User: The target is an HPt domain-containing protein from Candidatus Roizmanbacteria.

Target sequence: MTFDIKEYKQSYLDSARLLVNKMKKILLLGPSIEEIKTFHRLAHSLKSQALVMGFQYIGLTGRALEAIFKELLDKKGIIKIDAENIDIYKKALKSVENSLDKIEKNDEEADLTETIKELEEIAGVPVLSLLKLKV

Starting antibody Fv, with heavy (HC) and light (LC) chains each numbered sequentially: VH: QVQLVQSGAEVAKPGTSVKLSCKASGYTSTRGRMQWVKQRPGQGLEWIGTIKQYNGDAGYAQKFQGKATLTADKSSKTVYMHLSSLASEDSAVYYCARLDFLGNIEFIYWGQGTSVTVSS VL: DIVMTQSHLSMSTSLGDPVSITCKASQDVDGILAWYQQKPGQSPRRLIYSAANRDIGVPDRFTGSGAGTDFTFTISSVQAEDLAVYYCQQYGWKPWTFGGGTKLEIK

In silico complex, binder last:
Amino acid sequence: MTFDIKEYKQSYLDSARLLVNKMKKILLLGPSIEEIKTFHRLAHSLKSQALVMGFQYIGLTGRALEAIFKELLDKKGIIKIDAENIDIYKKALKSVENSLDKIEKNDEEADLTETIKELEEIAGVPVLSLLKLKV
Amino acid sequence: QVQLVQSGAEVAKPGTSVKLSCKASGYTSTRGRMQWVKQRPGQGLEWIGTIKQYNGDAGYAQKFQGKATLTADKSSKTVYMHLSSLASEDSAVYYCARLDFLGNIEFIYWGQGTSVTVSS
Amino acid sequence: DIVMTQSHLSMSTSLGDPVSITCKASQDVDGILAWYQQKPGQSPRRLIYSAANRDIGVPDRFTGSGAGTDFTFTISSVQAEDLAVYYCQQYGWKPWTFGGGTKLEIK
């Protein structure tokens, strides 16, 4: 890898924390359809920014959330967020926050495998198999 | 051993309907989804839709809206596809398939296919 | 809907030769792409998932590569049992869509 994450680290952290904070606020009270659309766009941004920086676990967490909320939007007419799944999404965002803190201190993201497994089961599309393991 | 067993061949008249089944045996995940795929003779594969087995929530490709209806019976591990208003273009082999995950590994299982022939 | 295009309906090759089949998506599929083999009278068999991962029991001569919208499936040394129709499929965004298929033939 030729990209030096230290050069862009603080800019990334500032942006990613803003995305996560907005996503958390949307989940506090059962989100409207417009808030679901916003969450979907924020999840896409979380994915894209993390992958550019080489943070695969955060990026794939964003991918799973993006897929989940895209499916919610595609169910036009009778769109309901899964109440039993909201706590799972909140836990996932907390895990991302903890990983951002680890990046700030150690230049290294956390292992979010269990978070991604949980989201993948809800999303119904593969996410974890996209992880490129460093062996 | 995990298997998907589909119901037998169907011969039907135009304008009628058929109901196909796909039963899982062996291990399955609690949040599993069943996929359905159509293949006309000598032609390619078309995804019809998916159903969440645990709650019956289904989604369809637009081409199959109103043509196919998916339902599930969780206790029997069986998924059904109802095809309505049959026409000659509905003559095909219909497959069910199930995608499961274990860590970063994906497993896919296919049924043997059910042939539907629409003729007068 | 994401259109998956395989530019060749058929390809001719000789036993032992390499062959590559291409697949183009109309938009980014996040690498969530599979390659299927289908022989007459049989169910589809997945060979590759997530663009490059071989399924269990799939010989090493089968490989997949690519990213974004452009994907390639390669058989490094074609065997007689490899004569089949090959389909690409994206399964990252619903509806899931297949390419039109490429039939592999022997000269």

Reply: All structures and binding effects discussed here are computed rather than measured.

User: Is G to P at LC position 92 a gain-of-affinity substitution?

Reply: No, predicted affinity falls sharply. The backbone of LC G92, in CDR-L3, hydrogen-bonds to target R63, and the proline variant cannot be placed reliably on the target. Proline's ring may forbid the backbone shape that this bond needs.

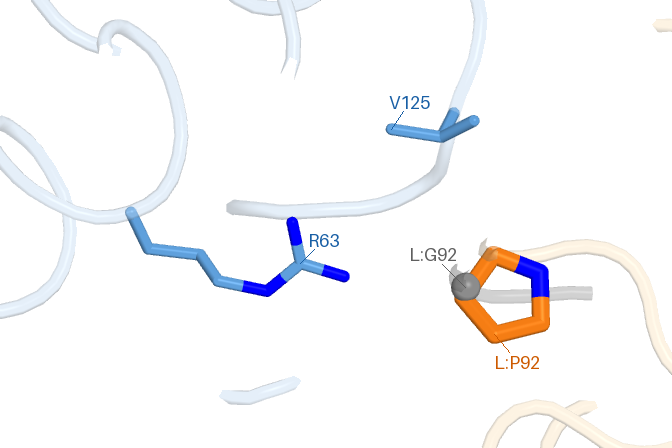
LC G to P at position 92 near target R63 and V125, with the old side chain gray, the new one orange and target residues blue. Each close-up shows one of several predicted models, with close polar atoms joined by dashes; the text follows the consensus of the predictions, so the two can differ.

User: What's the binding outcome of Y to H at LC position 91?

Reply: A predicted reduction. LC Y91 rests against target P126, whereas histidine leaves the binding pose uncertain. Its smaller, more polar ring is probably a poorer partner for proline.

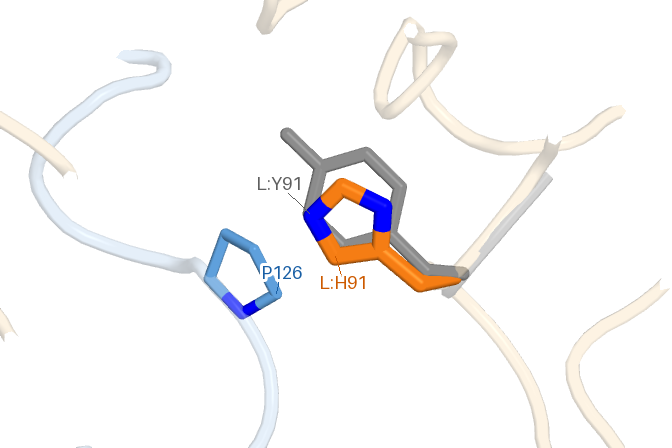
LC Y to H at position 91, with target P126.

User: Is N to D at HC position 104 likely to be harmful to binding?

Reply: No, it is predicted to be neutral. HC N104, in CDR-H3, lies against target L128. Aspartate keeps that contact and also reaches target K132, without evident benefit, so the starting sequence remains the working design.

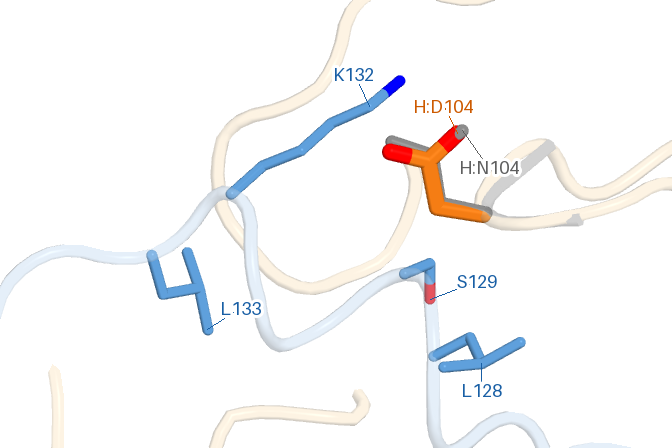
HC N to D at position 104, with target L128, S129, K132 and L133.

User: Does Y to F at LC position 49 improve binding to the target?

Reply: No, it makes predicted binding worse. This framework tyrosine leans on target S129, and with phenylalanine no dependable pose emerges. Only the hydroxyl is removed, which suggests it matters, though the contacts don't show how.

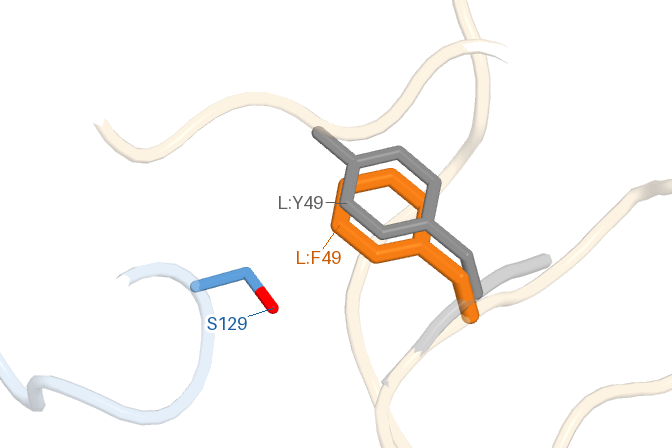
LC Y to F at position 49, with target S129.

User: Does L to I at HC position 99 do anything to binding at all?

Reply: Not really, the prediction is neutral. HC L99 only grazes target P126 and isoleucine makes no lasting contact, so there seems little to lose. Leucine stays.

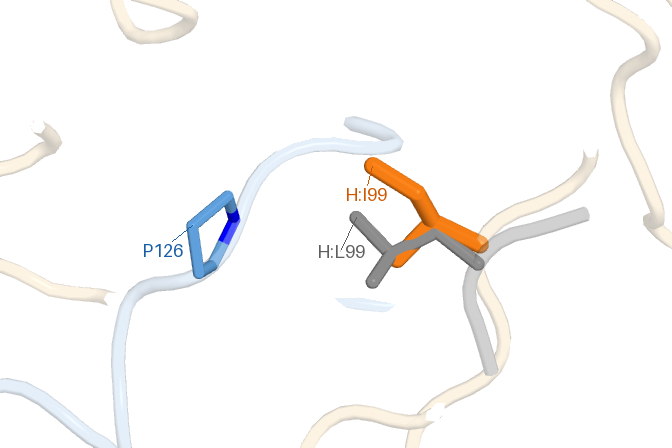
HC L to I at position 99, with target P126.

User: If the variant with G to P at HC position 103 were made, would it lose grip on the target?

Reply: No, its predicted grip would tighten greatly. HC G103 brushes target K117, E120 and L128, and proline is just as lightly engaged, with L128, S129 and L131. The pose shifts, however. HC L102 and N104 gain backbone-to-backbone hydrogen bonds with target S129 and L128, respectively, and HC K52 bonds to the backbone of target E121. Meanwhile, HC R33 loses its salt bridge to target E71 and its bonds to the I122 and A123 backbone.

Proline may help by stiffening CDR-H3 in a useful shape. This variant becomes the working design.

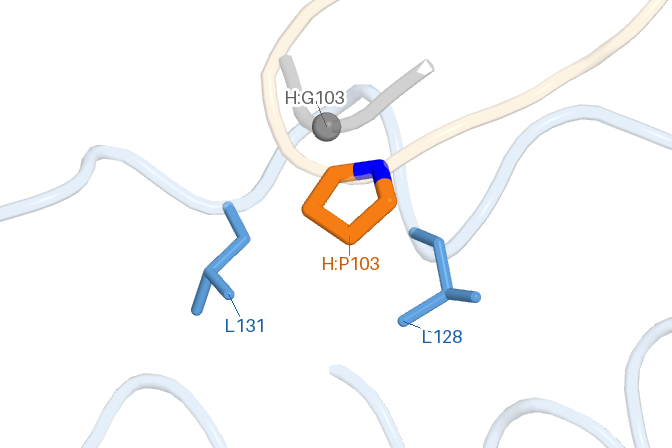
HC G to P at position 103, with target L128 and L131 and the old binder laid onto the new pose.

User: Is E to I at HC position 106 a gain-of-affinity substitution?

Reply: No, it greatly reduces predicted affinity. HC E106 touches and hydrogen-bonds to target S129. Isoleucine's side chain cannot make that bond, which may be why the variant finds no convincing pose.

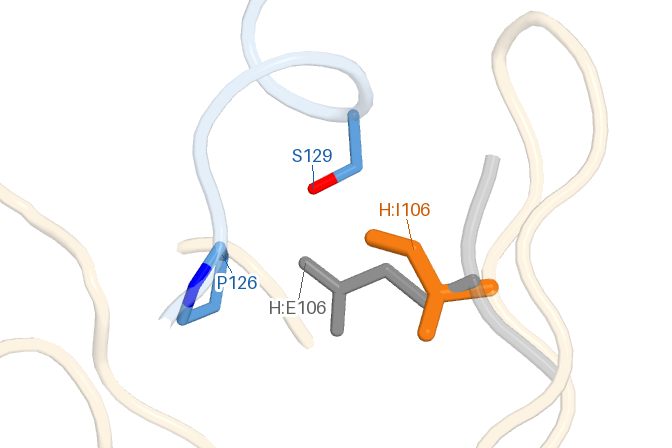
HC E to I at position 106, with target P126 and S129 and the variant laid onto the earlier design's pose.

User: What's the binding outcome of K to W at LC position 94?

Reply: A predicted improvement. LC K94 forms a salt bridge with target E71, bonds to the A123 backbone and lies along G124 and V125. Tryptophan trades the salt bridge for packing against E71 and keeps the rest.

HC R33 regains its bridge to target E71 and its bond to the I122 backbone, and HC R31 settles against target E121, while the hydrogen bonds gained in the proline step disappear. The broad ring plausibly covers this patch better while leaving E71 to the arginine. The mutation joins HC P103 in the working design.

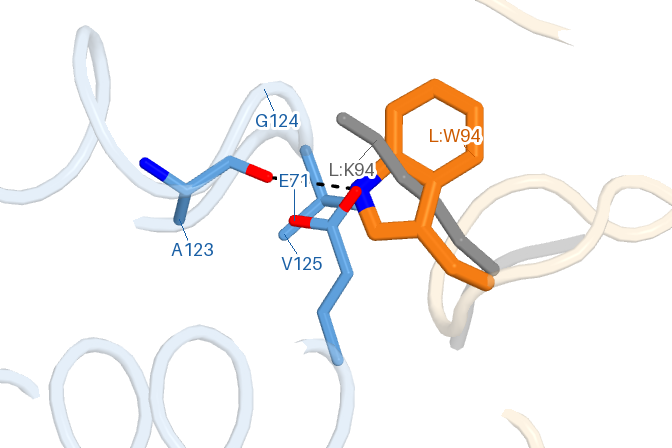
LC K to W at position 94, with target E71, A123, G124 and V125.

User: Is W to Y at LC position 93 likely to be harmful to binding?

Reply: Yes, it is predicted to be very harmful. LC W93 spreads across R63, E66, A67 and K70 on a target helix, while tyrosine merely skims R63 and V125. The smaller ring apparently cannot cover that face.

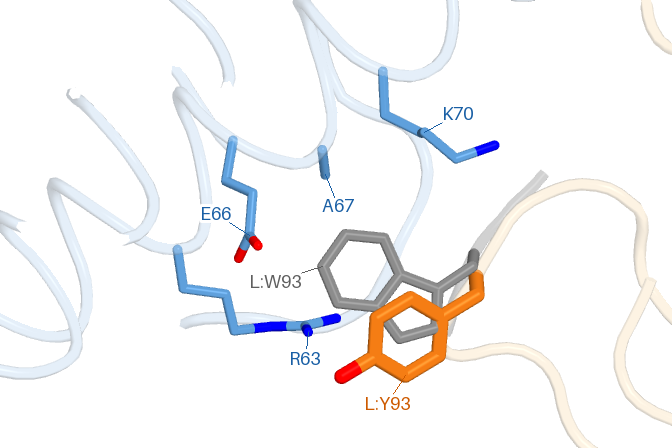
LC W to Y at position 93, with target R63, E66, A67 and K70.

User: Does Y to W at LC position 91 improve binding to the target?

Reply: No, predicted binding gets much worse. Tryptophan still sits on target P126, and HC S29, Y54 and N55 even gain hydrogen bonds to target E121, N85 and D82, respectively. These contacts don't explain the loss, though the larger ring may disturb the surrounding fit.

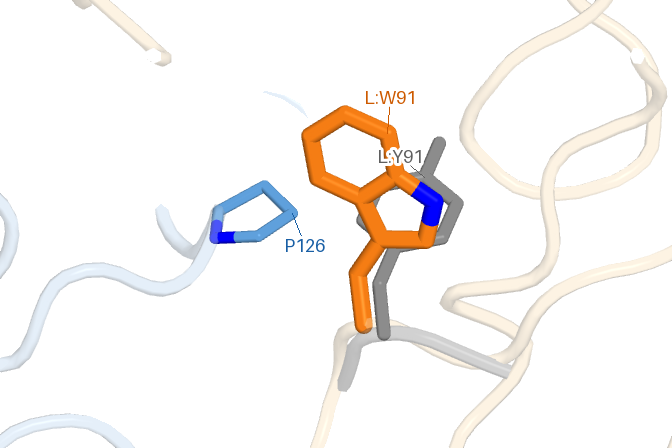
LC Y to W at position 91, with target P126.

User: In the current working design, does N to D at HC position 104 do anything to binding at all?

Reply: Not really, it is again neutral in the predictions. Neither residue now holds a contact with the target, so the added charge has no apparent partner. Asparagine stays.

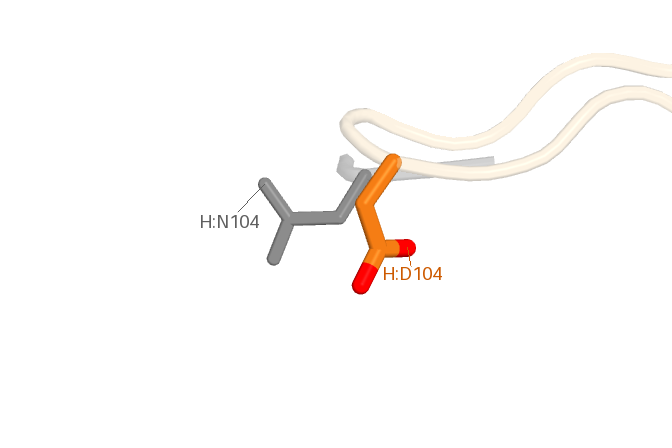
HC N to D at position 104, with no target residue close enough to draw.

User: If the variant with I to E at HC position 105 were made, would it lose grip on the target?

Reply: No, its expected grip stays about the same. Neither side chain engages the target steadily, which probably explains why even a switch from hydrophobic to charged is tolerated. It is not carried forward.

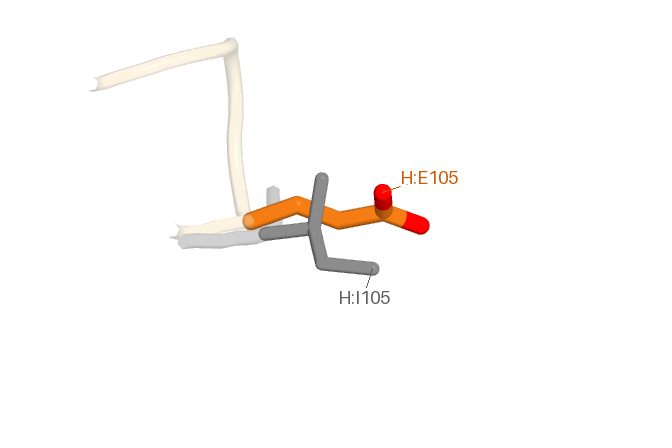
HC I to E at position 105, with no target residue close enough to draw.

User: Is F to L at HC position 101 a gain-of-affinity substitution?

Reply: No, predicted affinity is essentially unchanged. HC F101 covers target E120, G124, V125 and P126, and leucine keeps all but G124. Hydrophobic bulk seems sufficient here without an aromatic ring. The working design keeps phenylalanine.

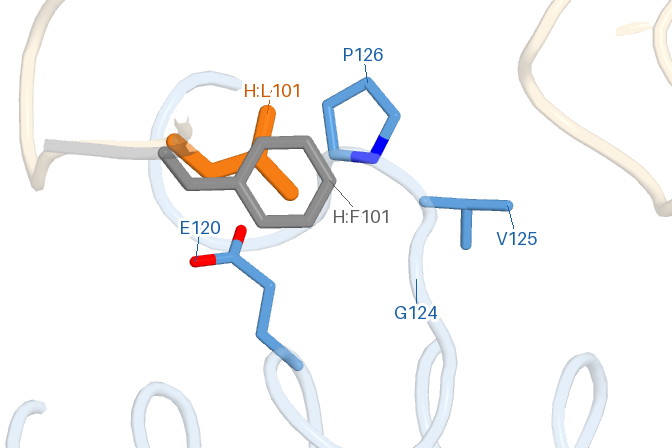
HC F to L at position 101, with target E120, G124, V125 and P126.

User: What's the binding outcome of R to I at HC position 33?

Reply: A large predicted reduction. HC R33, in CDR-H1, pairs with target E71, bonds to the backbone of I122 and A123, and touches G124. Isoleucine retains only G124, which HC F101 now loses. HC K52 takes over E71 and I122, and HC Y54 bonds to the target's E121 backbone, but these apparently cannot replace arginine's charged, multi-donor head.

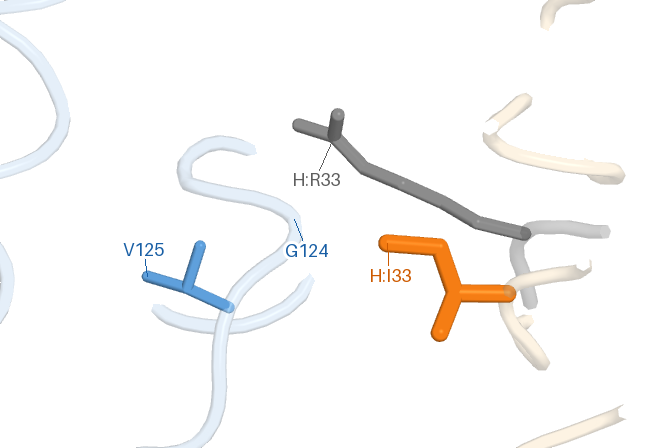
HC R to I at position 33, with target G124 and V125 and the old binder laid onto the new pose.

User: Is W to H at LC position 94 likely to be harmful to binding?

Reply: Yes, a steep loss is predicted. Histidine still meets target E71, G124 and V125, and adds a hydrogen bond to E71 and another from its own backbone to target K70. But the bond to the target's A123 backbone, which both lysine and tryptophan make, is gone. That bond and a larger side chain may matter more than the new polar contacts.

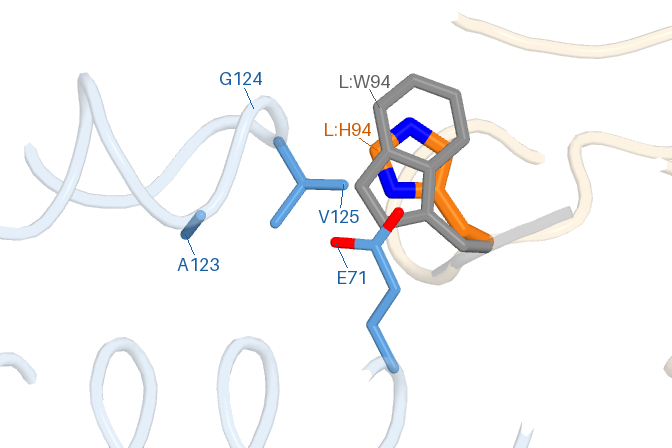
LC W to H at position 94, with target E71, A123, G124 and V125.

User: Does Y to I at LC position 91 improve binding to the target?

Reply: No, it makes predicted binding far worse. Isoleucine keeps the contact with target P126, and LC D30 gains packing on target R63, so the contacts leave the drop unexplained. With histidine and tryptophan also faring worse, the site seems to need tyrosine's particular shape.

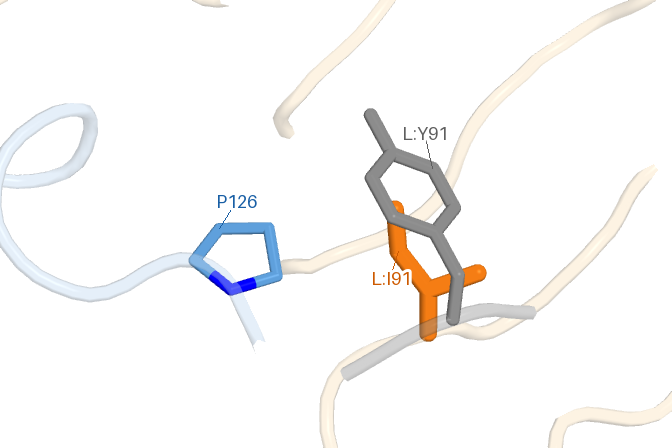
LC Y to I at position 91, with target P126.

User: Which design comes out best, and what does this target want from a binder?

Reply: The best carries G to P at HC position 103 and K to W at LC position 94. It is predicted to bind far better than the start, with a confidently modelled interface.

Final sequence: VH: QVQLVQSGAEVAKPGTSVKLSCKASGYTSTRGRMQWVKQRPGQGLEWIGTIKQYNGDAGYAQKFQGKATLTADKSSKTVYMHLSSLASEDSAVYYCARLDFLPNIEFIYWGQGTSVTVSS VL: DIVMTQSHLSMSTSLGDPVSITCKASQDVDGILAWYQQKPGQSPRRLIYSAANRDIGVPDRFTGSGAGTDFTFTISSVQAEDLAVYYCQQYGWWPWTFGGGTKLEIK

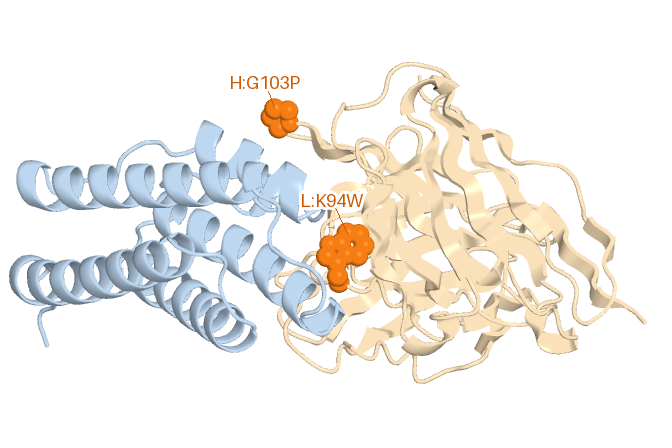
The whole final complex, with the target pale blue, the binder pale orange and side chains that differ from the start as orange spheres.

The predictions favor large nonpolar surfaces against the target's G124 to P126 loop and the helix spanning R63 to E71. That means tryptophan at LC 93 and 94, tyrosine at LC 91, and phenylalanine or leucine at HC 101. They also favor arginine at HC 33 for target E71 and the nearby backbone, and glutamate at HC 106, which ends up against target P126. Salt bridges from LC D30 to target R63 and HC D57 to target K75 persist, though no step tests them.

Proline is favored at HC 103, probably for loop shape, but disfavored at LC 92, whose glycine backbone bonds to target R63. The predictions also argue against shrinking either tryptophan, replacing LC Y91, removing the hydroxyl of LC Y49, or putting isoleucine at HC 33 or 106. The mutations tried at HC 99, 104 and 105 offer no computed gain.